# A nanobody against a polyketide cyclase from Dielma fastidiosa

## The site

A phenylalanine projects from a helix of the target, a polyketide cyclase from Dielma fastidiosa, and the starting nanobody surrounds it with framework and loop residues. Nothing here has been measured: every structure and every effect on binding is a computed prediction.

Target sequence, possibly one domain of the protein: MTSSKIKMTIDAPLTCVWEVVTSLENYTWRSDISKLEVINDKQFVEISQEGISTYFTITVTKPYQQWAFDIENDNMTGHWIGNFTDHETYTEVEFIETVTAKKILMKPFIKMYLKKQQAIYCQDLKRAVKDRN

Starting nanobody: QVQLQESGGGLVQPGGSLRLSCAASGRISSNSYMSWFRQAPGKEREFVAVADRSTNDKFYADSVQGRFTVSRDDAKNTVYLQMNSLKPEDTAVYYCAIIEILRYFGPIAYWGQGTQVTVSA

Predicted structure:
């Protein structure tokens, strides 16, 4: 089990940041996925650029405060938590991701992977928020 | 399709050095990891070293930290493993691997055939 956390500020109001992050309809700001399919009110699937499906089950929705979900595919299980703090003209976000590899060869790479994915996610988010403001 | 060929293995005395090379044919993603694994007789294959192709970040197994250095030549599609201060416990077949790890899914891995490294007096 490997965990990674990133904490940062985004120069946008909380409502904008929350809506970008939690939108299951407007996902094209994400550079790492090709498609997102909603299954029901708690479950969705992301399809990677390489065509790999990953299944998500929403576990927490506290509007403008916290969004969390469980993650599953053939290669890993995980959990993601997003915490949001309002500072009026900017928003502080804290994203925590925990991953357990199902394949032993993945274990040495998980920490590097998580840091890289968090960086890409945050870059995409900053760009998406700037384009809306 | 990526094909990998290792070279540079051999017999060396304790304290000696070897440099392994792994030439890749075909197209390699900029988001890949160029890595080395090894397998000693009667043991499971284990991680040795990795270079992140996109960031130049490098990571080593504790057992080789400070003795081994991974590097790459992108123009030749080649990754290297410089092995210094070799010990008998470094005796193994060394495998090159190209690993693609994308968000929330497992790696796509291409493996070489392996090259034998033997460290003995």
């Amino acid at each position: 089990m490997t965990s990674s956390k990133i904490k940062m500020t985004i120069d946008a109001p909380l409502t904008c940041v929350w809506e970008v992050v939690t939108s299951l309809e407007n996902y094209t700001w994400r550079s790492d996925i090709s498609k997102l399919e909603v299954i029901n009110d708690k479950q969705f699937v992301e399809i990677s650029q390489e065509g790999i499906s990953t299944y998500f089950t929403i576990t927490v929705t506290k509007p403008y405060q916290q969004w969390a979900f469980d993650i599953e595919n053939d290669n890993m299980t995980g959990h993601w938590i997003g915490n949001f703090t309002d500072h009026e003209t900017y928003t502080e976000v804290e994203f925590i991701e925990t991953v357990t590899a199902k394949k032993i060869l993945m274990k040495p790479f998980i920490k590097m992977y998580l840091k890289k994915q968090q960086a890409i996610y945050c870059q995409d988010l900053k760009r998406a928020v700037k384009d809306r403001n | 399709q990526v094909q990998l060929q290792e070279s540079g293995g051999g017999l060396v005395q304790p304290g000696g050095s070897l440099r392994l090379s792994c030439a890749a044919s075909g197209r390699i993603s900029s988001n890949s990891y160029m890595s080395w694994f090894r397998q000693a007789p009667g043991k499971e294959r284990e991680f040795v070293a990795v270079a992140d192709r996109s960031t130049n970040d490098k990571f080593y197994a504790d057992s080789v930290q400070g003795r081994f250095t991974v590097s790459r030549d992108d123009a030749k599609n080649t990754v290297y493993l410089q092995m210094n201060s070799l010990k008998p416990e470094d005796t193994a077949v060394y495998y090159c691997a190209i690993i693609e790890i994308l968000r929330y899914f497992g790696p796509i891995a291409y493996w070489g055939q392996g090259t034998q490294v033997t460290v003995s007096a």

Residues are numbered sequentially along each chain, without an antibody numbering scheme. That phenylalanine is the target's Phe109, flanked by Leu105, Met106, Met112, Tyr113 and, farther along, Lys116. The nanobody's CDR3 reaches past this helical face toward neighboring strands and loops. Each round mutates the baseline, meaning the best design so far, and is judged against it.

## The tip of CDR3

Round 1 tests Leu102→Tyr, where the nanobody's leucine rests against the target's Glu50. The mutation is predicted to be beneficial and enters the baseline. Tyrosine keeps that contact, and its polar hydroxyl may suit an acidic neighbor better than a purely aliphatic side chain does. Elsewhere, the nanobody's Tyr33 and Asp57 gain polar contacts with the target's Lys116 and Lys115, so the benefit need not be local.

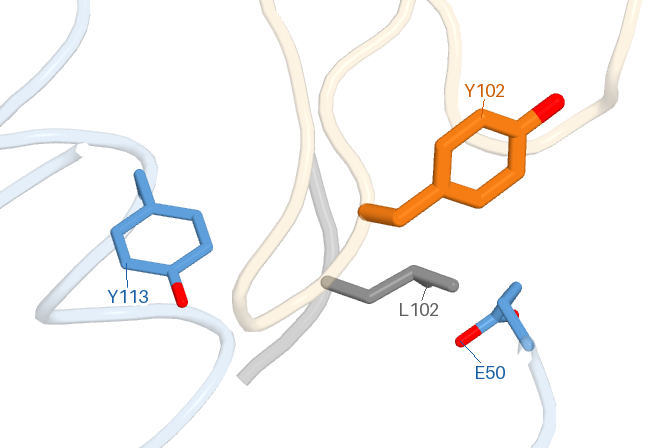
Leu102→Tyr near the target's Glu50 and Tyr113, with the old side chain in gray, the new one in orange and target residues in blue. Only one of the repeated predictions is pictured each time, with dashes for its possible hydrogen bonds; the discussion ignores those that don't recur across predictions.

Round 2 introduces Tyr104→Ser. In the baseline, this tyrosine touches the target's Thr54 and makes backbone hydrogen bonds to Asn73 and Asn75. The variant is predicted to bind more tightly and is carried forward. Serine sits against the target's Ile52, while the backbone bonds to the asparagines pass to nanobody residues 102 and 103. An unfavorable approach between the nanobody's Arg103 and the target's Arg30 also disappears. Removing the ring probably lets the loop settle differently.

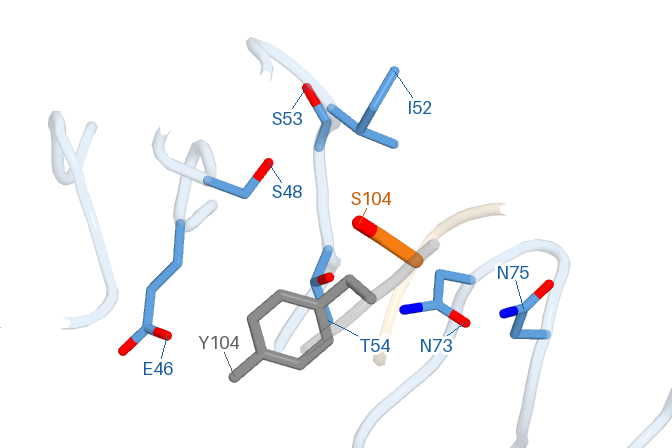
Tyr104→Ser among the target's Ser48, Ile52, Thr54, Asn73 and Asn75.

Round 3 combines Arg103→Phe and Ser104→Val. The arginine forms a salt bridge with the target's Glu97, touches Met76 and bonds through its backbone to Asn73 and Tyr113; the serine adjoins Ile52. Together the mutations are predicted to be strongly deleterious. Phenylalanine enters a hydrophobic cluster that includes the target's Met76, Met106, Ile110 and Tyr113, and valine meets Ser48 and Ile52. The added packing apparently fails to offset lost polar contacts, including the Glu97 bridge, although the two effects cannot be separated.

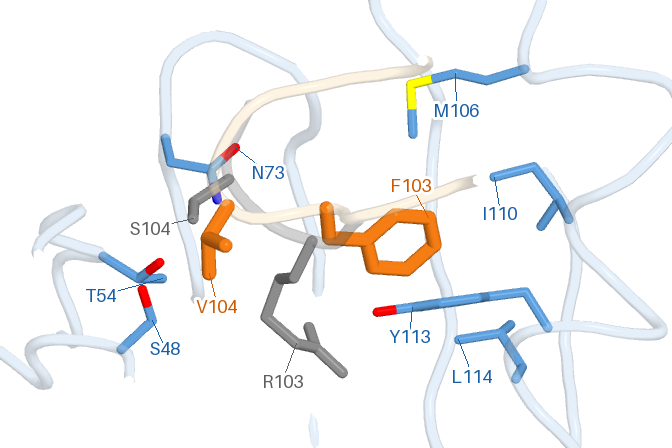
Arg103→Phe and Ser104→Val with the target's Ser48, Thr54, Asn73, Met106, Ile110 and Tyr113.

In round 4, Ser104→Gly removes the side chain that lies against the target's Ile52. Weaker binding is predicted, so serine stays. Glycine only grazes Ile52 and the target's Asn73 to Asn75 stretch. The position seems to favor a small side chain over none, perhaps because glycine also loosens the loop.

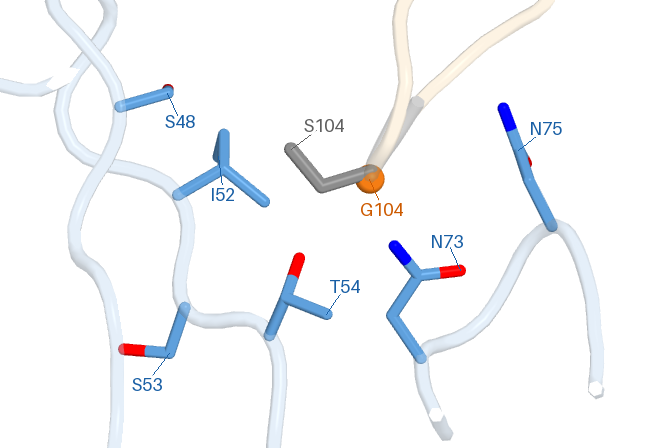
Ser104→Gly beside the target's Ile52, Thr54, Asn73 and Asn75.

## CDR2 at the helix

Round 5 makes Asp52→Asn in the nanobody, at an aspartate that forms a salt bridge with the target's Lys116. The mutation is predicted to be severely deleterious. The variant cannot be placed reliably on the target, so its contacts are unknown. Because asparagine keeps nearly the same shape while dropping the charge, the ionic pairing is probably an anchor.

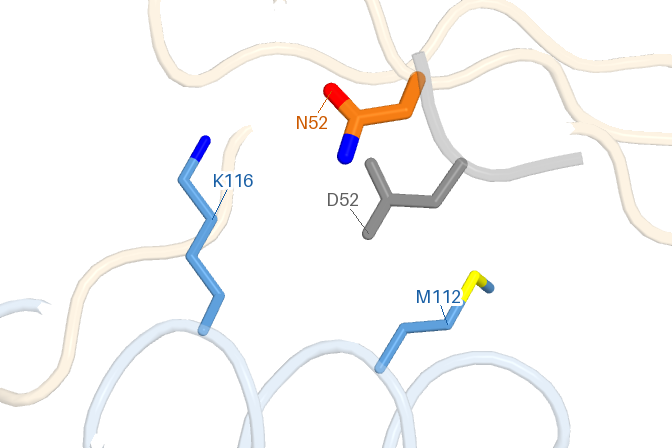
Asp52→Asn next to the target's Met112 and Lys116.

## CDR3 between the helix and the strands

Round 6 examines Phe105→Leu. The nanobody's phenylalanine lies against the target's Glu50 and Ile52, with a backbone hydrogen bond to Asn75. The change is predicted to be neutral, and the baseline stands. Leucine covers the same two residues while its neighbors in the loop bond to Asn75, suggesting that this arrangement does not require a ring.

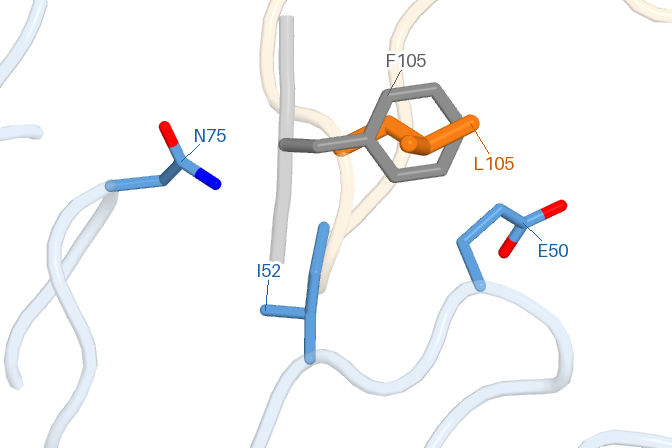
Phe105→Leu with the target's Glu50, Ile52 and Asn75.

Round 7 pairs Tyr102→Lys with Phe105→Tyr. Both original residues bond to the target's Asn75 through their backbones, and the phenylalanine also contacts Glu50 and Ile52. This design is predicted to bind much more weakly. Lysine reaches Glu50 without forming a salt bridge, and the new tyrosine keeps the Asn75 bond but loses the side-chain packing. The nanobody's Gly106 also loses its bond to the target's Lys103. A disturbed loop is a plausible cause, though neither mutation is isolated.

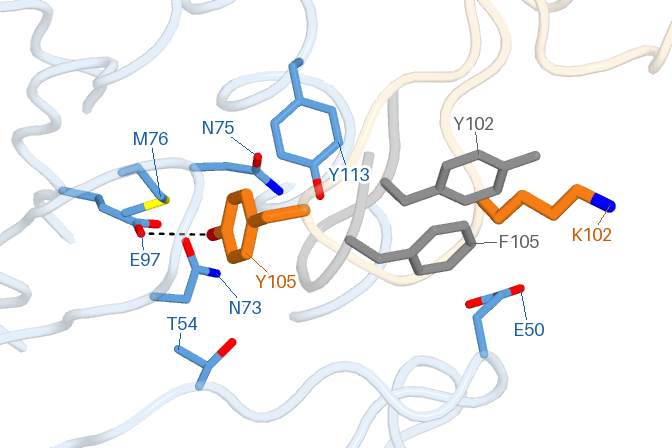
Tyr102→Lys and Phe105→Tyr near the target's Glu50, Asn75, Met76 and Tyr113, with the old binder superposed on the new pose.

Round 8 tests Arg103→Trp, replacing the residue that contacts the target's Glu97, Met76, Asn73 and Tyr113. The predicted effect is strongly deleterious. No dependable binding arrangement emerges, so contacts offer no explanation. The bulky, rigid indole may simply be hard to accommodate.

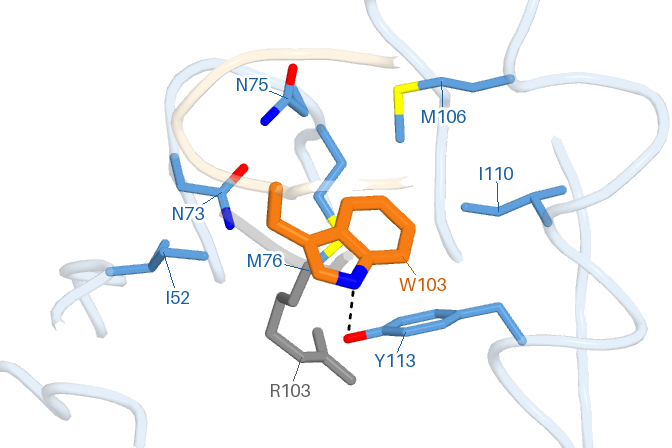
Arg103→Trp among the target's Asn73, Asn75, Met76, Ile110 and Tyr113.

Round 9 joins Phe105→Leu to Gly106→Ala. In the baseline, the phenylalanine contacts the target's Glu50, Ile52 and Asn75, and the glycine backbone bonds to Lys103. The pair is predicted to be deleterious. Leucine moves to the target's Met76, Ala101, Met106 and Tyr113, while alanine only brushes Ile52 and Asn75. Since the leucine alone is neutral, alanine is the likely cause in this combination, perhaps by restricting a backbone shape that glycine allows.

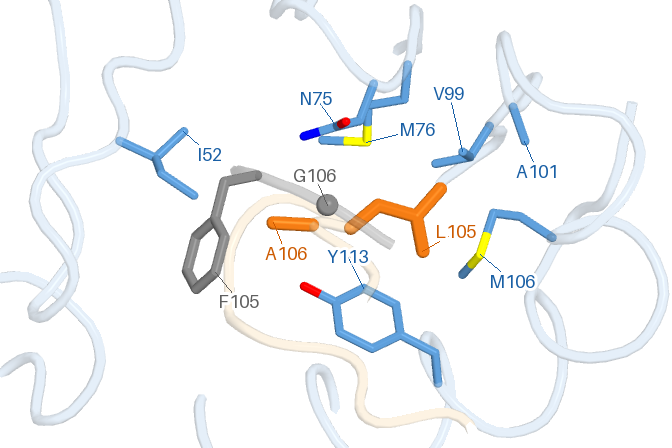
Phe105→Leu and Gly106→Ala with the target's Ile52, Asn75, Met76, Met106 and Tyr113, the old binder overlaid on the new pose.

In round 10, Arg103→His again replaces the salt-bridge partner of the target's Glu97. Predicted binding is essentially unchanged, and arginine is retained. Histidine turns toward the target's Asp32 and hydrogen-bonds to Gln117. The Glu97 bridge therefore appears dispensable, and the phenylalanine and tryptophan designs may suffer more from hydrophobic bulk than from lost charge.

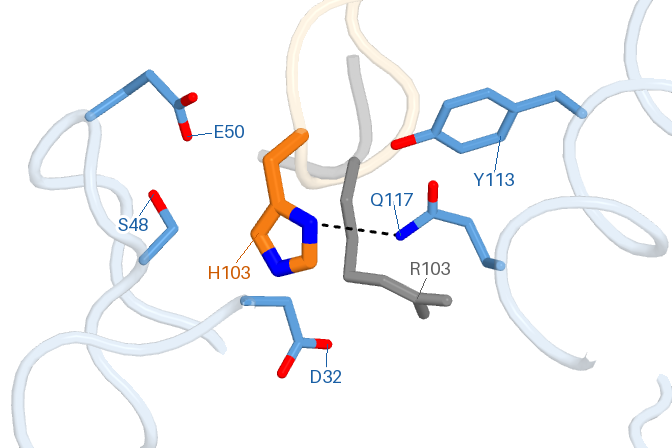
Arg103→His near the target's Asp32, Tyr113 and Gln117, with the old binder aligned to the new pose.

Round 11 combines Arg103→Pro and Pro107→Tyr. The arginine has the contacts already described, and the original proline rests on the target's Lys103, Leu105 and Met106. The double mutant is predicted to bind more tightly and becomes the baseline. Pro103 lies against the target's Asp32, while Tyr107 hydrogen-bonds to Lys103 and keeps the Met106 contact. In this baseline, the nanobody's Phe105 occupies the hydrophobic cluster around the target's Met76, Ile110 and Tyr113. Relocating the proline may stabilize that loop shape, but neither mutation can be credited alone.

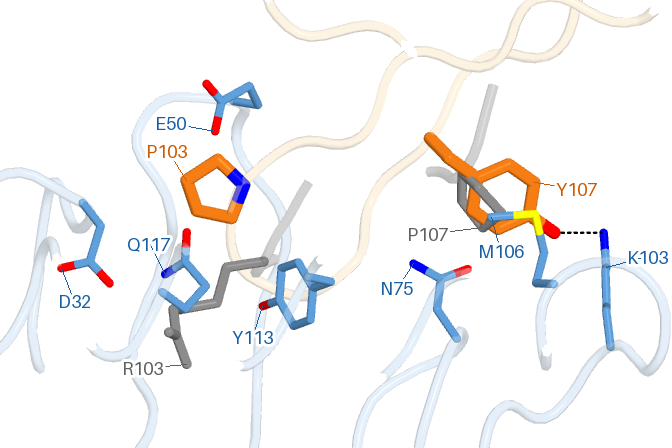
Arg103→Pro and Pro107→Tyr with the target's Asp32, Lys103 and Met106, the old binder superposed on the new pose.

## CDR1 and CDR2 around Lys116 and Met112

Round 12 tests Asn31→Asp, at a CDR1 residue that hydrogen-bonds to the target's Lys116. The mutation is predicted to be neutral and is not adopted. Despite its complementary charge, aspartate makes no persistent contact. The nanobody's Tyr33, Asp52 and Ser54 already engage this lysine, which may leave little for position 31 to add.

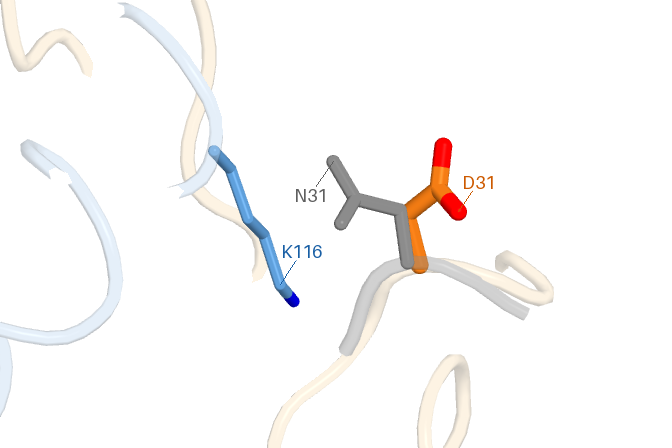
Asn31→Asp beside the target's Lys116.

Round 13 makes Phe59→Tyr in CDR2, where the ring lies against the target's Met112. No appreciable change in binding is predicted, so phenylalanine remains. Tyrosine preserves the contact, and its hydroxyl gains no bond to the target, suggesting that the ring supplies the interaction.

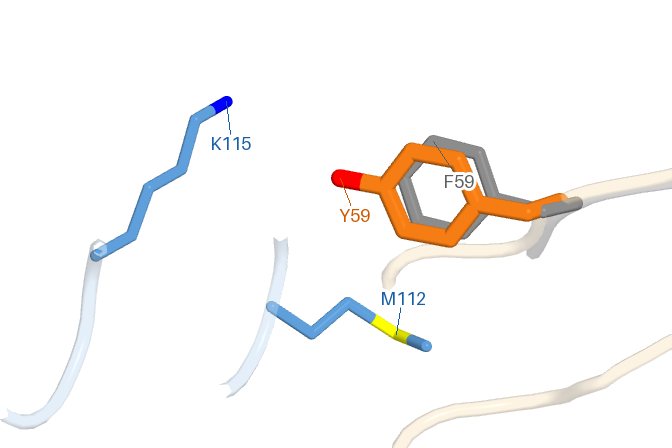
Phe59→Tyr with the target's Met112 and Lys115.

## The hydrophobic contacts of CDR3 and the polar rim

Round 14 introduces Phe105→Ile. The nanobody's phenylalanine now nestles among the target's Asn75, Met76, Ala101, Met106, Ile110 and Tyr113, with backbone bonds to Asn75 and Tyr113. Binding is predicted to be far weaker. Isoleucine retains much of the hydrophobic contact but loses Asn75, Ala101 and the backbone bonds. Its branched shape probably fits this recess poorly. The earlier tolerance of leucine applies to a baseline in which this position faces a different surface.

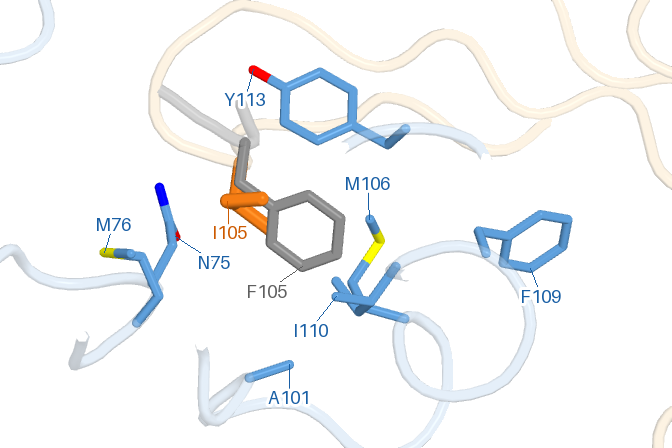
Phe105→Ile among the target's Asn75, Met76, Ala101, Met106, Ile110 and Tyr113.

Round 15 pairs Ile99→Val with Gly106→Ala. The isoleucine contacts the target's Met106 and Phe109, whereas the glycine only skims Ile52 and Asn75. The combination is predicted to be strongly deleterious. Valine reaches Phe109 alone, alanine adds little contact, and the nanobody shifts on the target, with its Tyr33 losing Phe109 and Lys116. Reduced packing, a constrained backbone or both could be responsible.

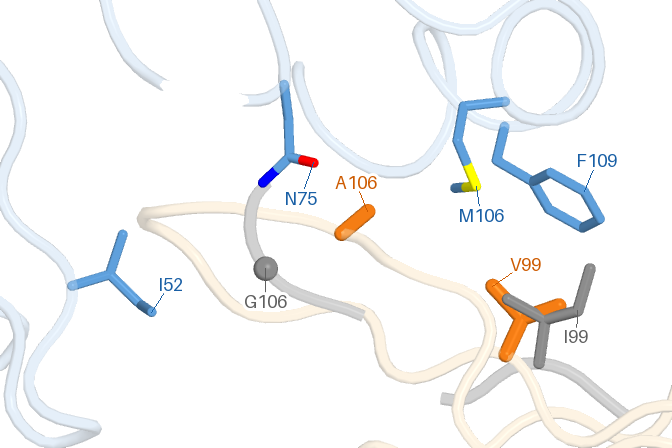
Ile99→Val and Gly106→Ala with the target's Ile52, Asn75, Met106 and Phe109.

Round 16 combines Ser54→Asp and Tyr102→Lys. The serine hydrogen-bonds to the target's Lys116, and the tyrosine lies against Glu50. This variant is predicted to bind more weakly. Aspartate forms a salt bridge with Lys116, but the new lysine leaves Glu50 and bonds to Tyr113 through its backbone. The nanobody also loses contacts with the target's Asp32, Leu105 and Met106. These losses may outweigh the new ion pair, though the individual effects are unresolved.

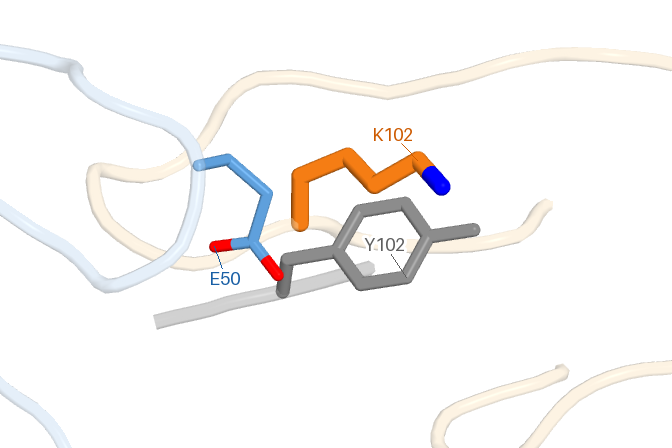
Tyr102→Lys beside the target's Glu50.

## The assembled interface

The best design overall comes from round 11 and carries Leu102→Tyr, Arg103→Pro, Tyr104→Ser and Pro107→Tyr, all in CDR3. It is predicted to bind much more tightly than the starting nanobody, and its interface is modelled with confidence.

Final nanobody: QVQLQESGGGLVQPGGSLRLSCAASGRISSNSYMSWFRQAPGKEREFVAVADRSTNDKFYADSVQGRFTVSRDDAKNTVYLQMNSLKPEDTAVYYCAIIEIYPSFGYIAYWGQGTQVTVSA

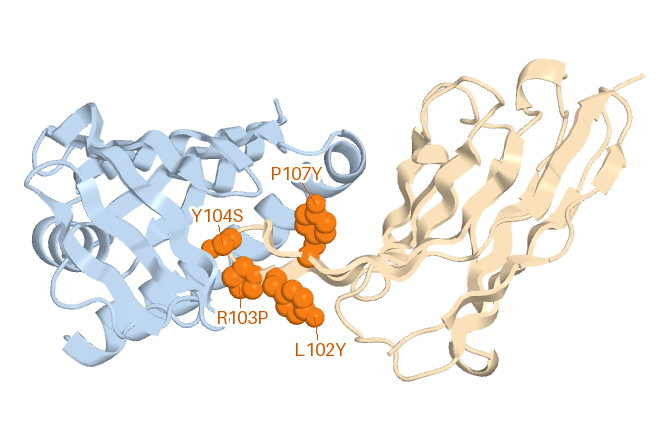
The final complex, with the target in pale blue, the nanobody in pale orange and side chains that differ from the start as orange spheres.

## What the target wants

The predictions favor hydrophobic cover for the target's helical face. The nanobody's Tyr33, Phe37, Val50, Ile99 and Ile101 enclose Phe109, Trp111 meets Leu105, and either phenylalanine or tyrosine at position 59 suits Met112. Most of these contacts are modelled without being tested by mutation. The target's Lys116 favors a negative charge at nanobody position 52, whereas added acids at 31 or 54 show no predicted benefit in the designs tried.

In CDR3, the predictions favor tyrosine at 102 beside the target's Glu50 and a small serine at 104, which in the final model hydrogen-bonds to Thr54. They also favor the pairing of Pro103 with Tyr107, with Phe105 filling the recess by the target's Met76 and Tyr113 and glycine kept at 106.

The changes to avoid in the nanobody are asparagine at 52, tryptophan at 103, glycine at 104 and isoleucine at 105. Phenylalanine at 103, lysine at 102 and alanine at 106 also warrant caution, although they appear only in double mutants. Throughout, the fit of the whole loop seems to matter more than any added salt bridge or hydrophobic contact.